Interviewer: The target is a bacterial DUF2442 domain-containing protein: MRIAELHPQPDWVLSIVSEDGRVGRFDVTPYLEYEAFEELRDHGEFIKVINGGYFVEWECGADLSADTIEAQWKVVGKAEQQNTV

The starting antibody Fv, numbered sequentially along each chain, is: VH: EVQLVESGGALVQPGRSLRLSCAASGFSFSVYAMHWVRQAPGKGLEWVSGINNDGSKTGYADSVKGRFTISRDNAKNSLYLQVNSLRAEDTALYYCVKGGPYVPDESISFLYTDYWGQGTLVTVSS VL: DIVMTQFPLSLPVTPGEPASISCRSSQSLLDSDGYNYLDWYLQKPGQSPQLLIYLASFRASGVPDRFSGSGSGTDFTLKISRVEAEDVGVYYCMQSLTRRTFGQGTRLEIK

A model of the two together, with the target as the first chain:
Amino acid sequence: MRIAELHPQPDWVLSIVSEDGRVGRFDVTPYLEYEAFEELRDHGEFIKVINGGYFVEWECGADLSADTIEAQWKVVGKAEQQNTV
Amino acid sequence: EVQLVESGGALVQPGRSLRLSCAASGFSFSVYAMHWVRQAPGKGLEWVSGINNDGSKTGYADSVKGRFTISRDNAKNSLYLQVNSLRAEDTALYYCVKGGPYVPDESISFLYTDYWGQGTLVTVSS
Amino acid sequence: DIVMTQFPLSLPVTPGEPASISCRSSQSLLDSDGYNYLDWYLQKPGQSPQLLIYLASFRASGVPDRFSGSGSGTDFTLKISRVEAEDVGVYYCMQSLTRRTFGQGTRLEIK
Repeated sequence: MRIAELHPQPDWVLSIVSEDGRVGRFDVTPYLEYEAFEELRDHGEFIKVINGGYFVEWECGADLSADTIEAQWKVVGKAEQQNTV
Repeated sequence: EVQLVESGGALVQPGRSLRLSCAASGFSFSVYAMHWVRQAPGKGLEWVSGINNDGSKTGYADSVKGRFTISRDNAKNSLYLQVNSLRAEDTALYYCVKGGPYVPDESISFLYTDYWGQGTLVTVSS
Repeated sequence: DIVMTQFPLSLPVTPGEPASISCRSSQSLLDSDGYNYLDWYLQKPGQSPQLLIYLASFRASGVPDRFSGSGSGTDFTLKISRVEAEDVGVYYCMQSLTRRTFGQGTRLEIK
């Protein structure tokens, strides 16, 4: 999966739009118990997430691959791909 | 911040042609379908044309089919409408519209937002 | 094309009173995913249209809870529980199931 849009949410969720138009939500809270992610318990640090296309990363050094996100994200919608001719 | 800026509208005589443009920013343009919607002065909204994300599918209202051509350039984040053989009834404000995602969840409804530009005015007068 | 019919076309309302606008489609807007592809827009004087309700009943971001949408299949309703002066404008229903087609609009005015 390649990530087209990345929107951090107040509840430690990443709202993601993939390049193929899927829209989903990925819950980061299970990762906050790991040492690499503990700085993200500060929501001010969590929202500083960067879209790397095939991964997301934070300044503190935490990262997640887009494949990991895709395996666990909840797909909730899609961009308008059914534009009818 | 999503922005759609239309341009290319003008005052022209019947039978002439114009190329309308829409510059997009603040979102991943190549993911979304795009539309042109027009509004004649004092009248309602009329869908004119739509194009899917990669430009492989297009649609036209019967009133413009064969005269108008929609296109997009995803490398330039731009949408176009070539308007040919213009008639007086084509006089309208032409809006560029981003298609929103269809998400049945109000908690992320900010992602489910159609965005409309300010419009570009086409006046066809003899 | 799916034809959208709105009524009333003109709706004078006293401030604080409820308002109701109806929209009927020539074909069902219920897709196989279980949702009705019917949106409501408000165009305030001198502005571009703004989304109020999507998928028949979901409020767009920033839309007050006095706005609600309901209906399924071919018959849809937008309700405003208490009309305020800022609600003046033209309301459009739009289907997005196949292409996009708009109702004629309903002009809401304060009387």

Designer: All structures and binding outcomes here are computed predictions, not measurements.

Interviewer: Where does a candidate with VH Y102V and VL L97I stand against the starting design?

Designer: Far behind in predicted binding. In CDR-H3, Y102 pairs backbones with target K78, and packs and hydrogen-bonds with target E80; VL L97 only grazes the target. Valine lacks that hydroxyl, but no reliable pose emerges to confirm a cause.

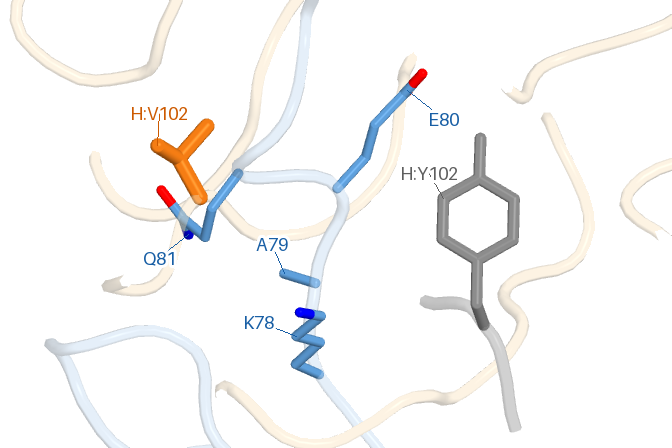
VH Y102V on the earlier pose near target K78 and E80, with the old side chain gray, the new orange and target residues blue. Each close-up shows one of several predicted models, with close polar atoms joined by dashes; only those that persist from model to model count as bonds in the text.

Interviewer: Are VH V31R and A33R tolerated?

Designer: No, predicted affinity collapses. These small CDR-H1 residues sit by target E19 and E80, respectively. Arginines would complement those charges but may be too bulky; the complex is too uncertain to tell.

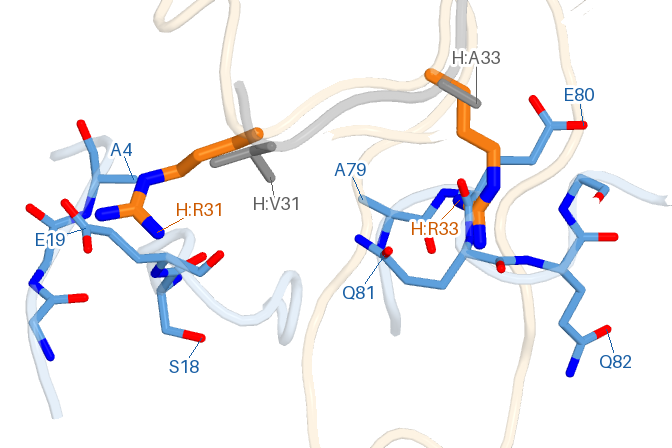
VH V31R and A33R on the earlier pose near target E19 and E80.

Interviewer: Do VH Y32S and VL T98Q improve binding, or are they a liability?

Designer: A predicted liability. Y32 hydrogen-bonds to target E5 and packs against E5 and A79; serine, apparently too short, makes no lasting contact. VL 98 merely shifts from brushing target T84 to N83.

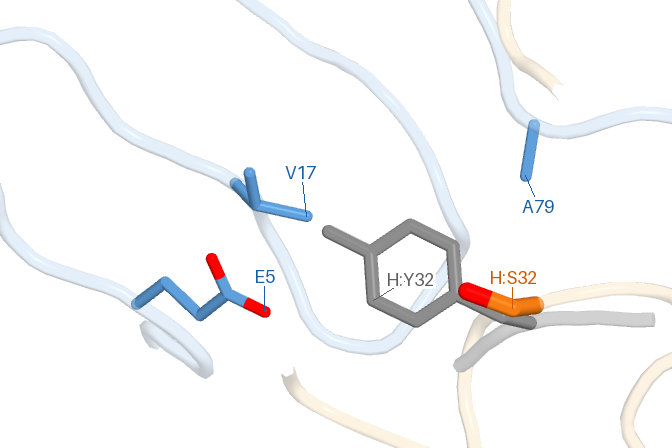
VH Y32S with target E5, V17 and A79.

Interviewer: Would VH A33Y with VL R100T help or hurt?

Designer: Hurt badly, by prediction, leaving no dependable pose. Threonine cannot keep R100's salt bridge to target E80, and tyrosine may crowd the same glutamate.

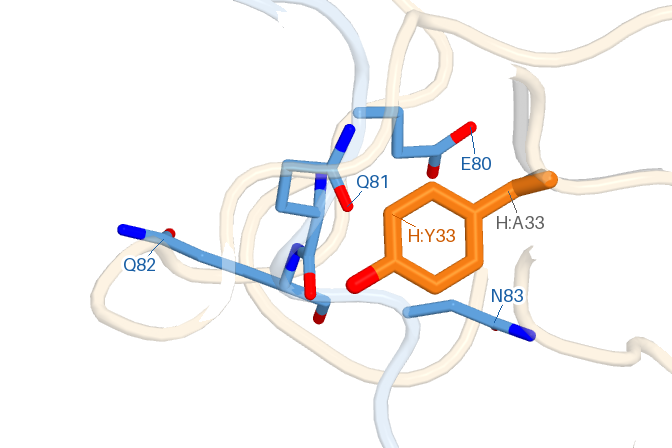
VH A33Y on the earlier pose near target E80 to N83.

Interviewer: Tell me if VH S28T and P101L compromise binding.

Designer: No, predicted binding is about unchanged. Threonine keeps serine's contacts with target A4 and E5 and adds a hydrogen bond to A4's backbone. Leucine extends proline's packing from target V23 to A79. The extra contacts bring no clear gain, so the starting design stays.

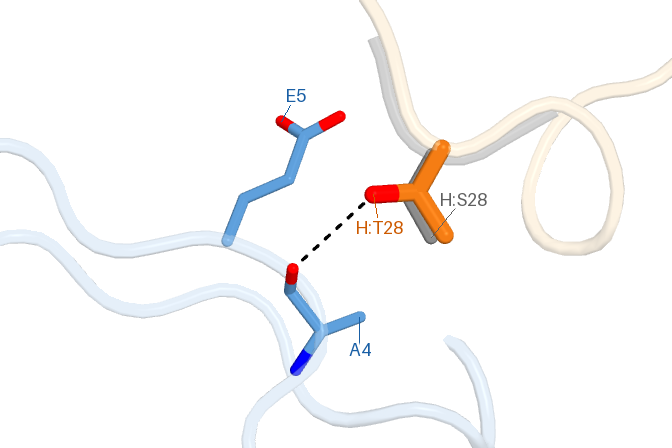
VH S28T with target A4 and E5.

Interviewer: Where does VH S28D with I51L stand?

Designer: Far behind, with no trustworthy predicted pose. Aspartate puts a negative charge where serine sits against target E5, so repulsion is plausible. I51 has no regular target contact, but its substitution could matter too.

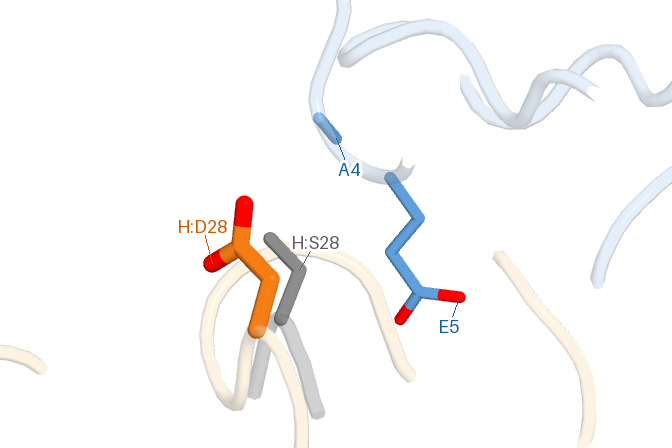
VH S28D on the earlier pose near target A4 and E5.

Interviewer: Is VH P101L tolerated alongside I108P?

Designer: Yes, and predicted affinity even improves. Leucine again packs against the target's hydrophobic V23 and A79. Position 108 leaves target R25 and just skims Q9, while VH N53 gains a backbone hydrogen bond to target Q81. Proline may favorably reshape CDR-H3, though neither substitution is isolated. Both enter the working design.

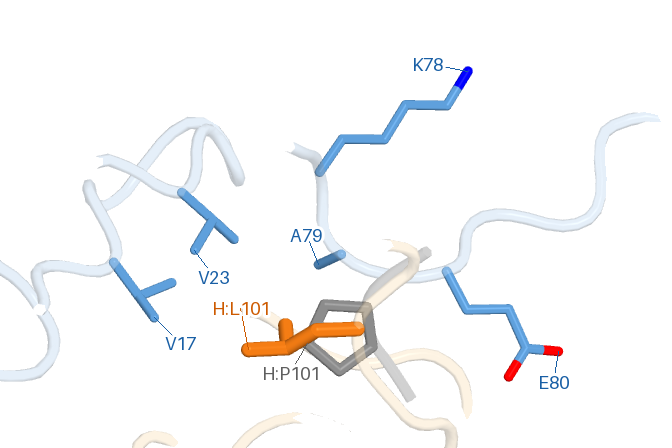
VH P101L with target V17, V23 and A79.

Interviewer: Are VH L111F and VL R100T an improvement or a liability?

Designer: A severe predicted liability, with no convincing pose. A bulkier ring replaces the leucine against target H7, and the salt bridge to target E80 is again removed. That recurring loss makes R100T the likelier suspect.

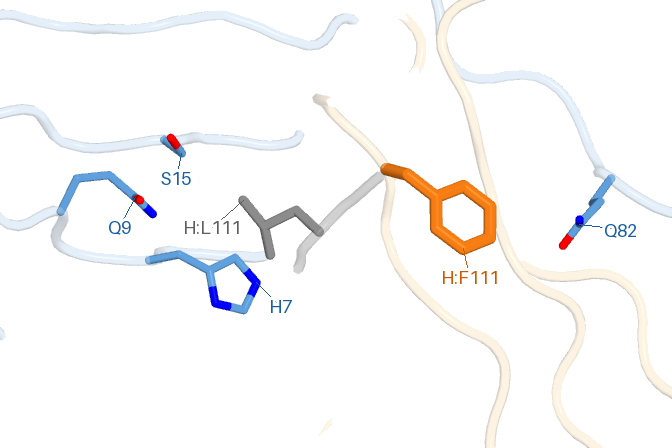
VH L111F with target H7, Q9 and S15.

Interviewer: Would VH H35F and G50W help or hurt?

Designer: They're expected to hurt. H35's hydrogen bond to target E80 becomes packing against E80 and Q82. Tryptophan also packs against Q82, where glycine only brushed target V85. Nonpolar bulk seems a poor replacement for a carboxylate's polar partner.

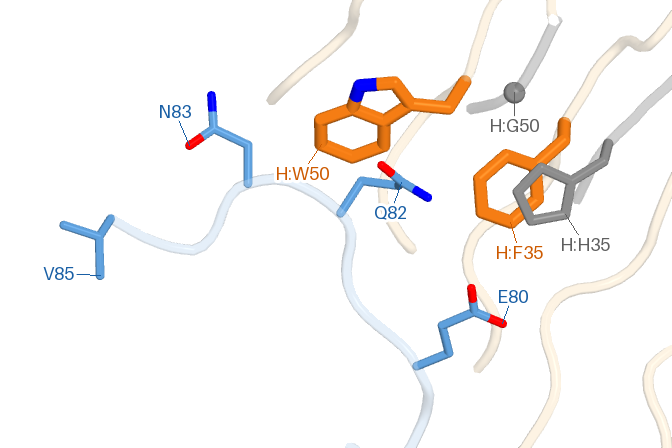
VH H35F and G50W with target E80, Q82 and V85.

Interviewer: Do VH N52S and Y102D compromise binding?

Designer: Yes, severely in the prediction, and the pose is unresolved. N52 only lightly touches the target, whereas aspartate replaces a ring packed against target E80 with a like charge, which probably repels it.

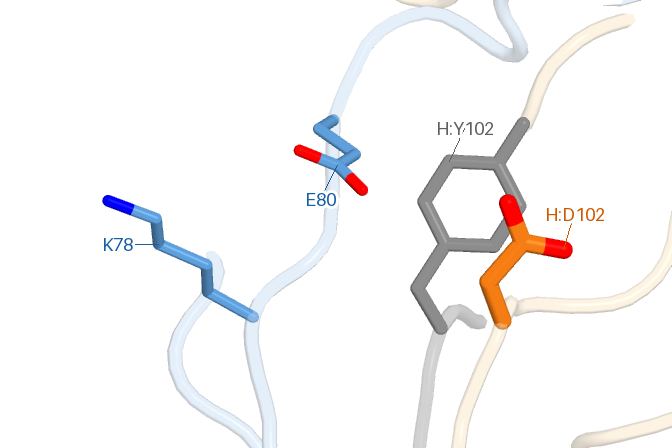
VH Y102D with target K78 and E80.

Interviewer: Where does VH Y102L with VL S96W stand?

Designer: Behind the working design in predicted binding. Leucine keeps the backbone pairing with target K78 but loses the packing on E80. Tryptophan, replacing a serine without steady contact, now presses against E80, and VH H35's bond to it disappears. The glutamate's surroundings appear easily disturbed.

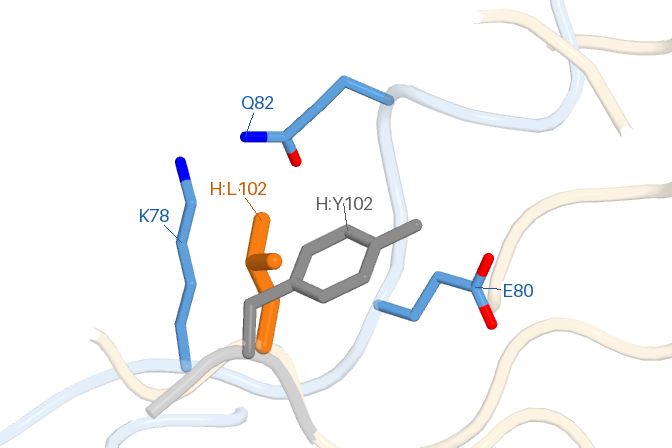
VH Y102L with target K78, E80 and Q82.

Interviewer: Are VH Y32I and V103P tolerated?

Designer: No, predicted affinity drops steeply and no credible pose remains. Isoleucine cannot make tyrosine's hydrogen bond to target E5. Proline replaces a valine packed against target V23 and V76, and may distort the loop.

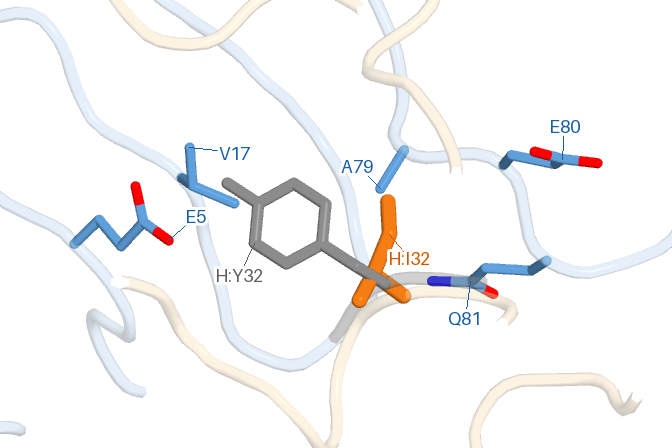
VH Y32I with target E5, V17 and A79.

Interviewer: Do VH S28A and Y32N improve binding, or are they a liability?

Designer: A large predicted liability. Alanine preserves serine's contacts with target A4 and E5, while asparagine loses tyrosine's hold on E5 and A79. That points toward position 32, where polarity without reach seems insufficient.

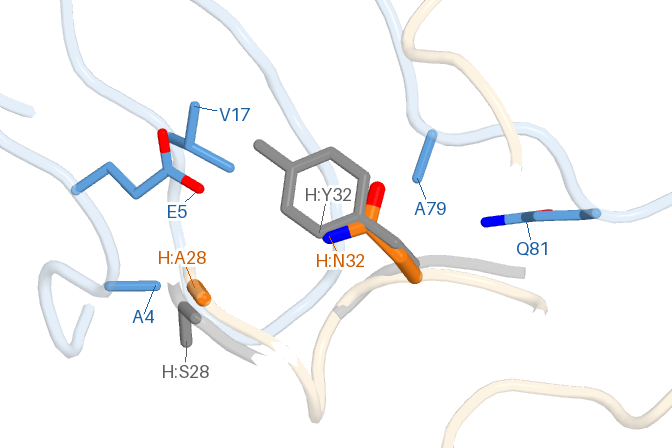
VH S28A and Y32N with target A4, E5 and A79.

Interviewer: Would VH N53D and VL S96D help or hurt?

Designer: Hurt, the prediction says. D53 trades asparagine's contacts with target Q81 for a salt bridge to K78, while D96 just grazes target T84. The pose shifts, and VH H35 and G100 lose their bonds to target E80, which may outweigh the new charge pair.

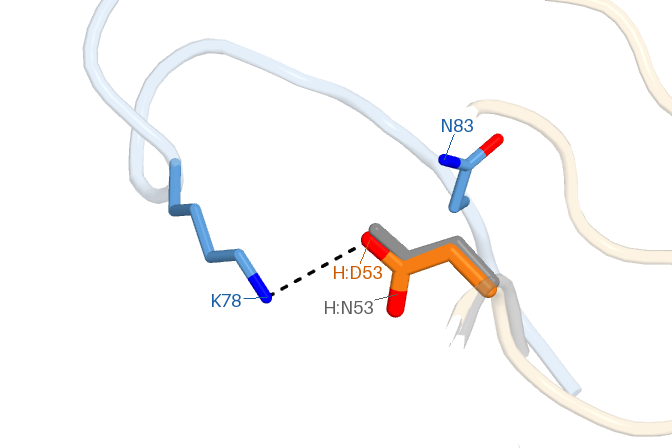
VH N53D near target K78 and N83, with the old binder laid onto the new pose.

Interviewer: Tell me if VH S28V and VL R99H compromise binding.

Designer: No, predicted binding stays roughly level. Valine keeps the backbone bond to target E5 and packs against V17 instead of A4; VL 99 remains peripheral. The pose moves, and VH A33's new contacts with target N83 may offset losses, including VH H35's bond to E80. The working design stays.

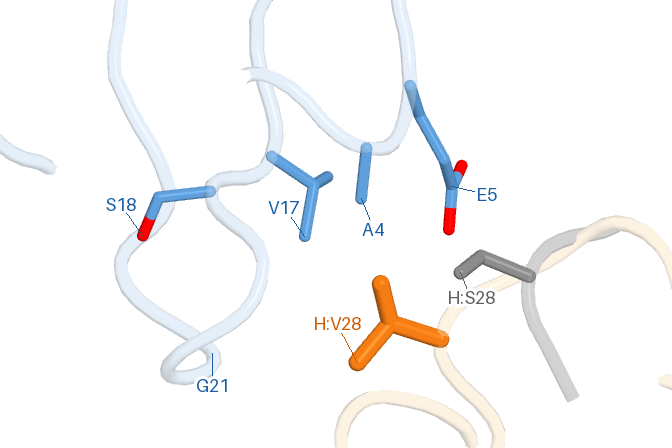
VH S28V with target A4, E5 and V17.

Interviewer: Where does VH Y102I with P104Y stand?

Designer: Ahead in predicted binding, so both join the working design. Isoleucine retains the backbone pairing with target K78 and packs against K78 and E80. Where proline hardly met target V76, Y104 pairs backbones with it and packs against G77. Proline lacks a backbone NH, so replacing it may extend pairing along this strand, though the credit can't be divided.

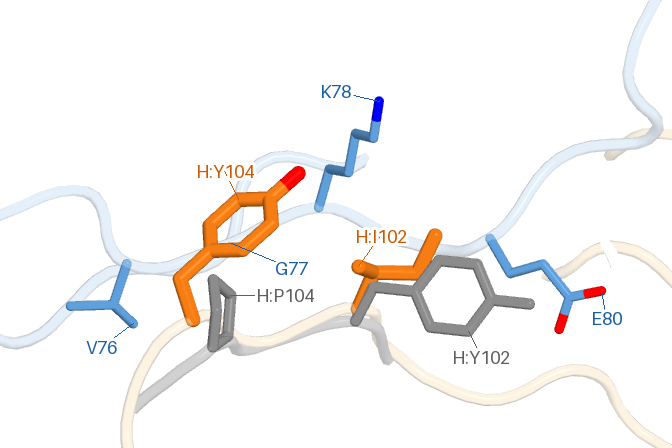
VH Y102I and P104Y with target V76, G77, K78 and E80.

Interviewer: Is restoring tyrosine with VH I102Y, together with L111P, tolerated?

Designer: Yes, and predicted affinity rises, so both are kept. Tyrosine keeps the K78 backbone pairing and hydrogen-bonds to target E80, while VH A33 gains backbone pairing with E80. Proline gives up only faint contacts with target H7 and S15. Better engagement of E80 is a plausible reason, but loop shape may contribute.

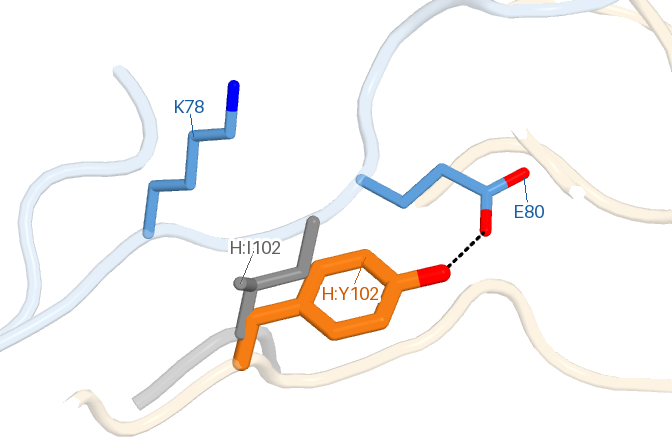
VH I102Y with target K78 and E80.

Interviewer: Are VH S28D and N52Y an improvement or a liability?

Designer: A major predicted liability. Aspartate forms a salt bridge with target R2 but loses the backbone bond to E5. Tyrosine abandons N52's hydrogen bond to target Q82 and packs against V85, while VH A33 and N53 lose backbone pairing with target E80 and Q81. The salt bridge apparently cannot compensate.

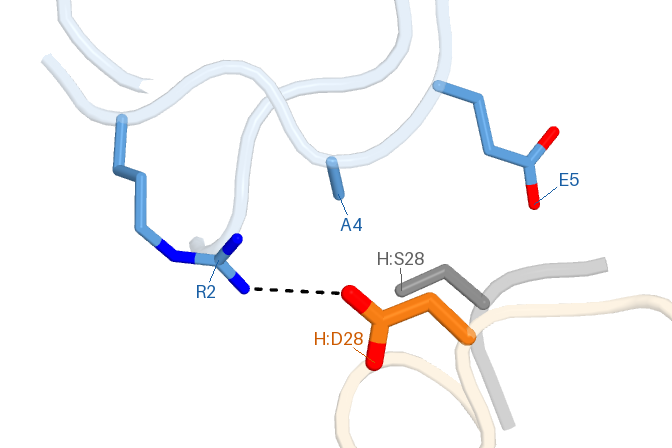
VH S28D with target R2, A4 and E5.

Interviewer: Which design comes out best?

Designer: The one with VH P101L, P104Y, I108P and L111P, and Y102 restored, which is predicted to bind far better than the start: VH: EVQLVESGGALVQPGRSLRLSCAASGFSFSVYAMHWVRQAPGKGLEWVSGINNDGSKTGYADSVKGRFTISRDNAKNSLYLQVNSLRAEDTALYYCVKGGLYVYDESPSFPYTDYWGQGTLVTVSS VL: DIVMTQFPLSLPVTPGEPASISCRSSQSLLDSDGYNYLDWYLQKPGQSPQLLIYLASFRASGVPDRFSGSGSGTDFTLKISRVEAEDVGVYYCMQSLTRRTFGQGTRLEIK

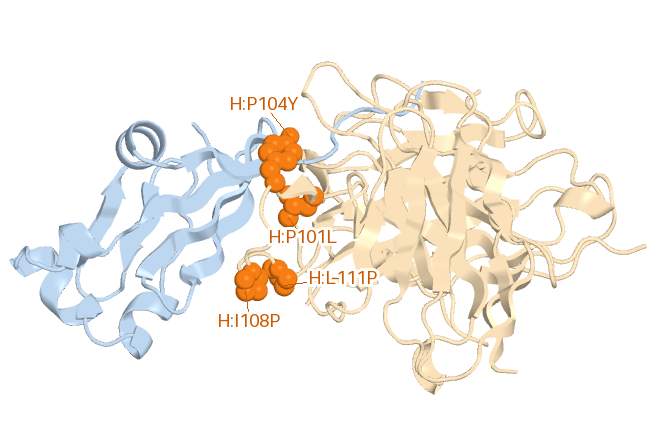
The final complex, with the target pale blue, the binder pale orange and side chains differing from the start as orange spheres.

Interviewer: What does this target want from a binder?

Designer: The predictions favor backbone pairing along the target's V76 to Q81 stretch, supplied by VH Y104, Y102, G100, A33 and N53. Target E80 wants polar and positive partners: VH H35, VH Y102 and VL R100. Isoleucine can also serve at VH 102.

They also favor tyrosine at VH 32 to reach target E5, a small uncharged residue at VH 28, and hydrophobic VH L101 and F110 against target A79 and V23. Around the edges, VH N52 bonds to target Q82, VH D105 pairs with target R25, and VL D33 with target K78.

Avoid replacing VH Y32 or VL R100, putting aspartate at VH 28 or 102, and crowding target E80 with bulk at VH 33, VH 35 or VL 96. These substitutions all come in pairs, so each individual preference remains an inference.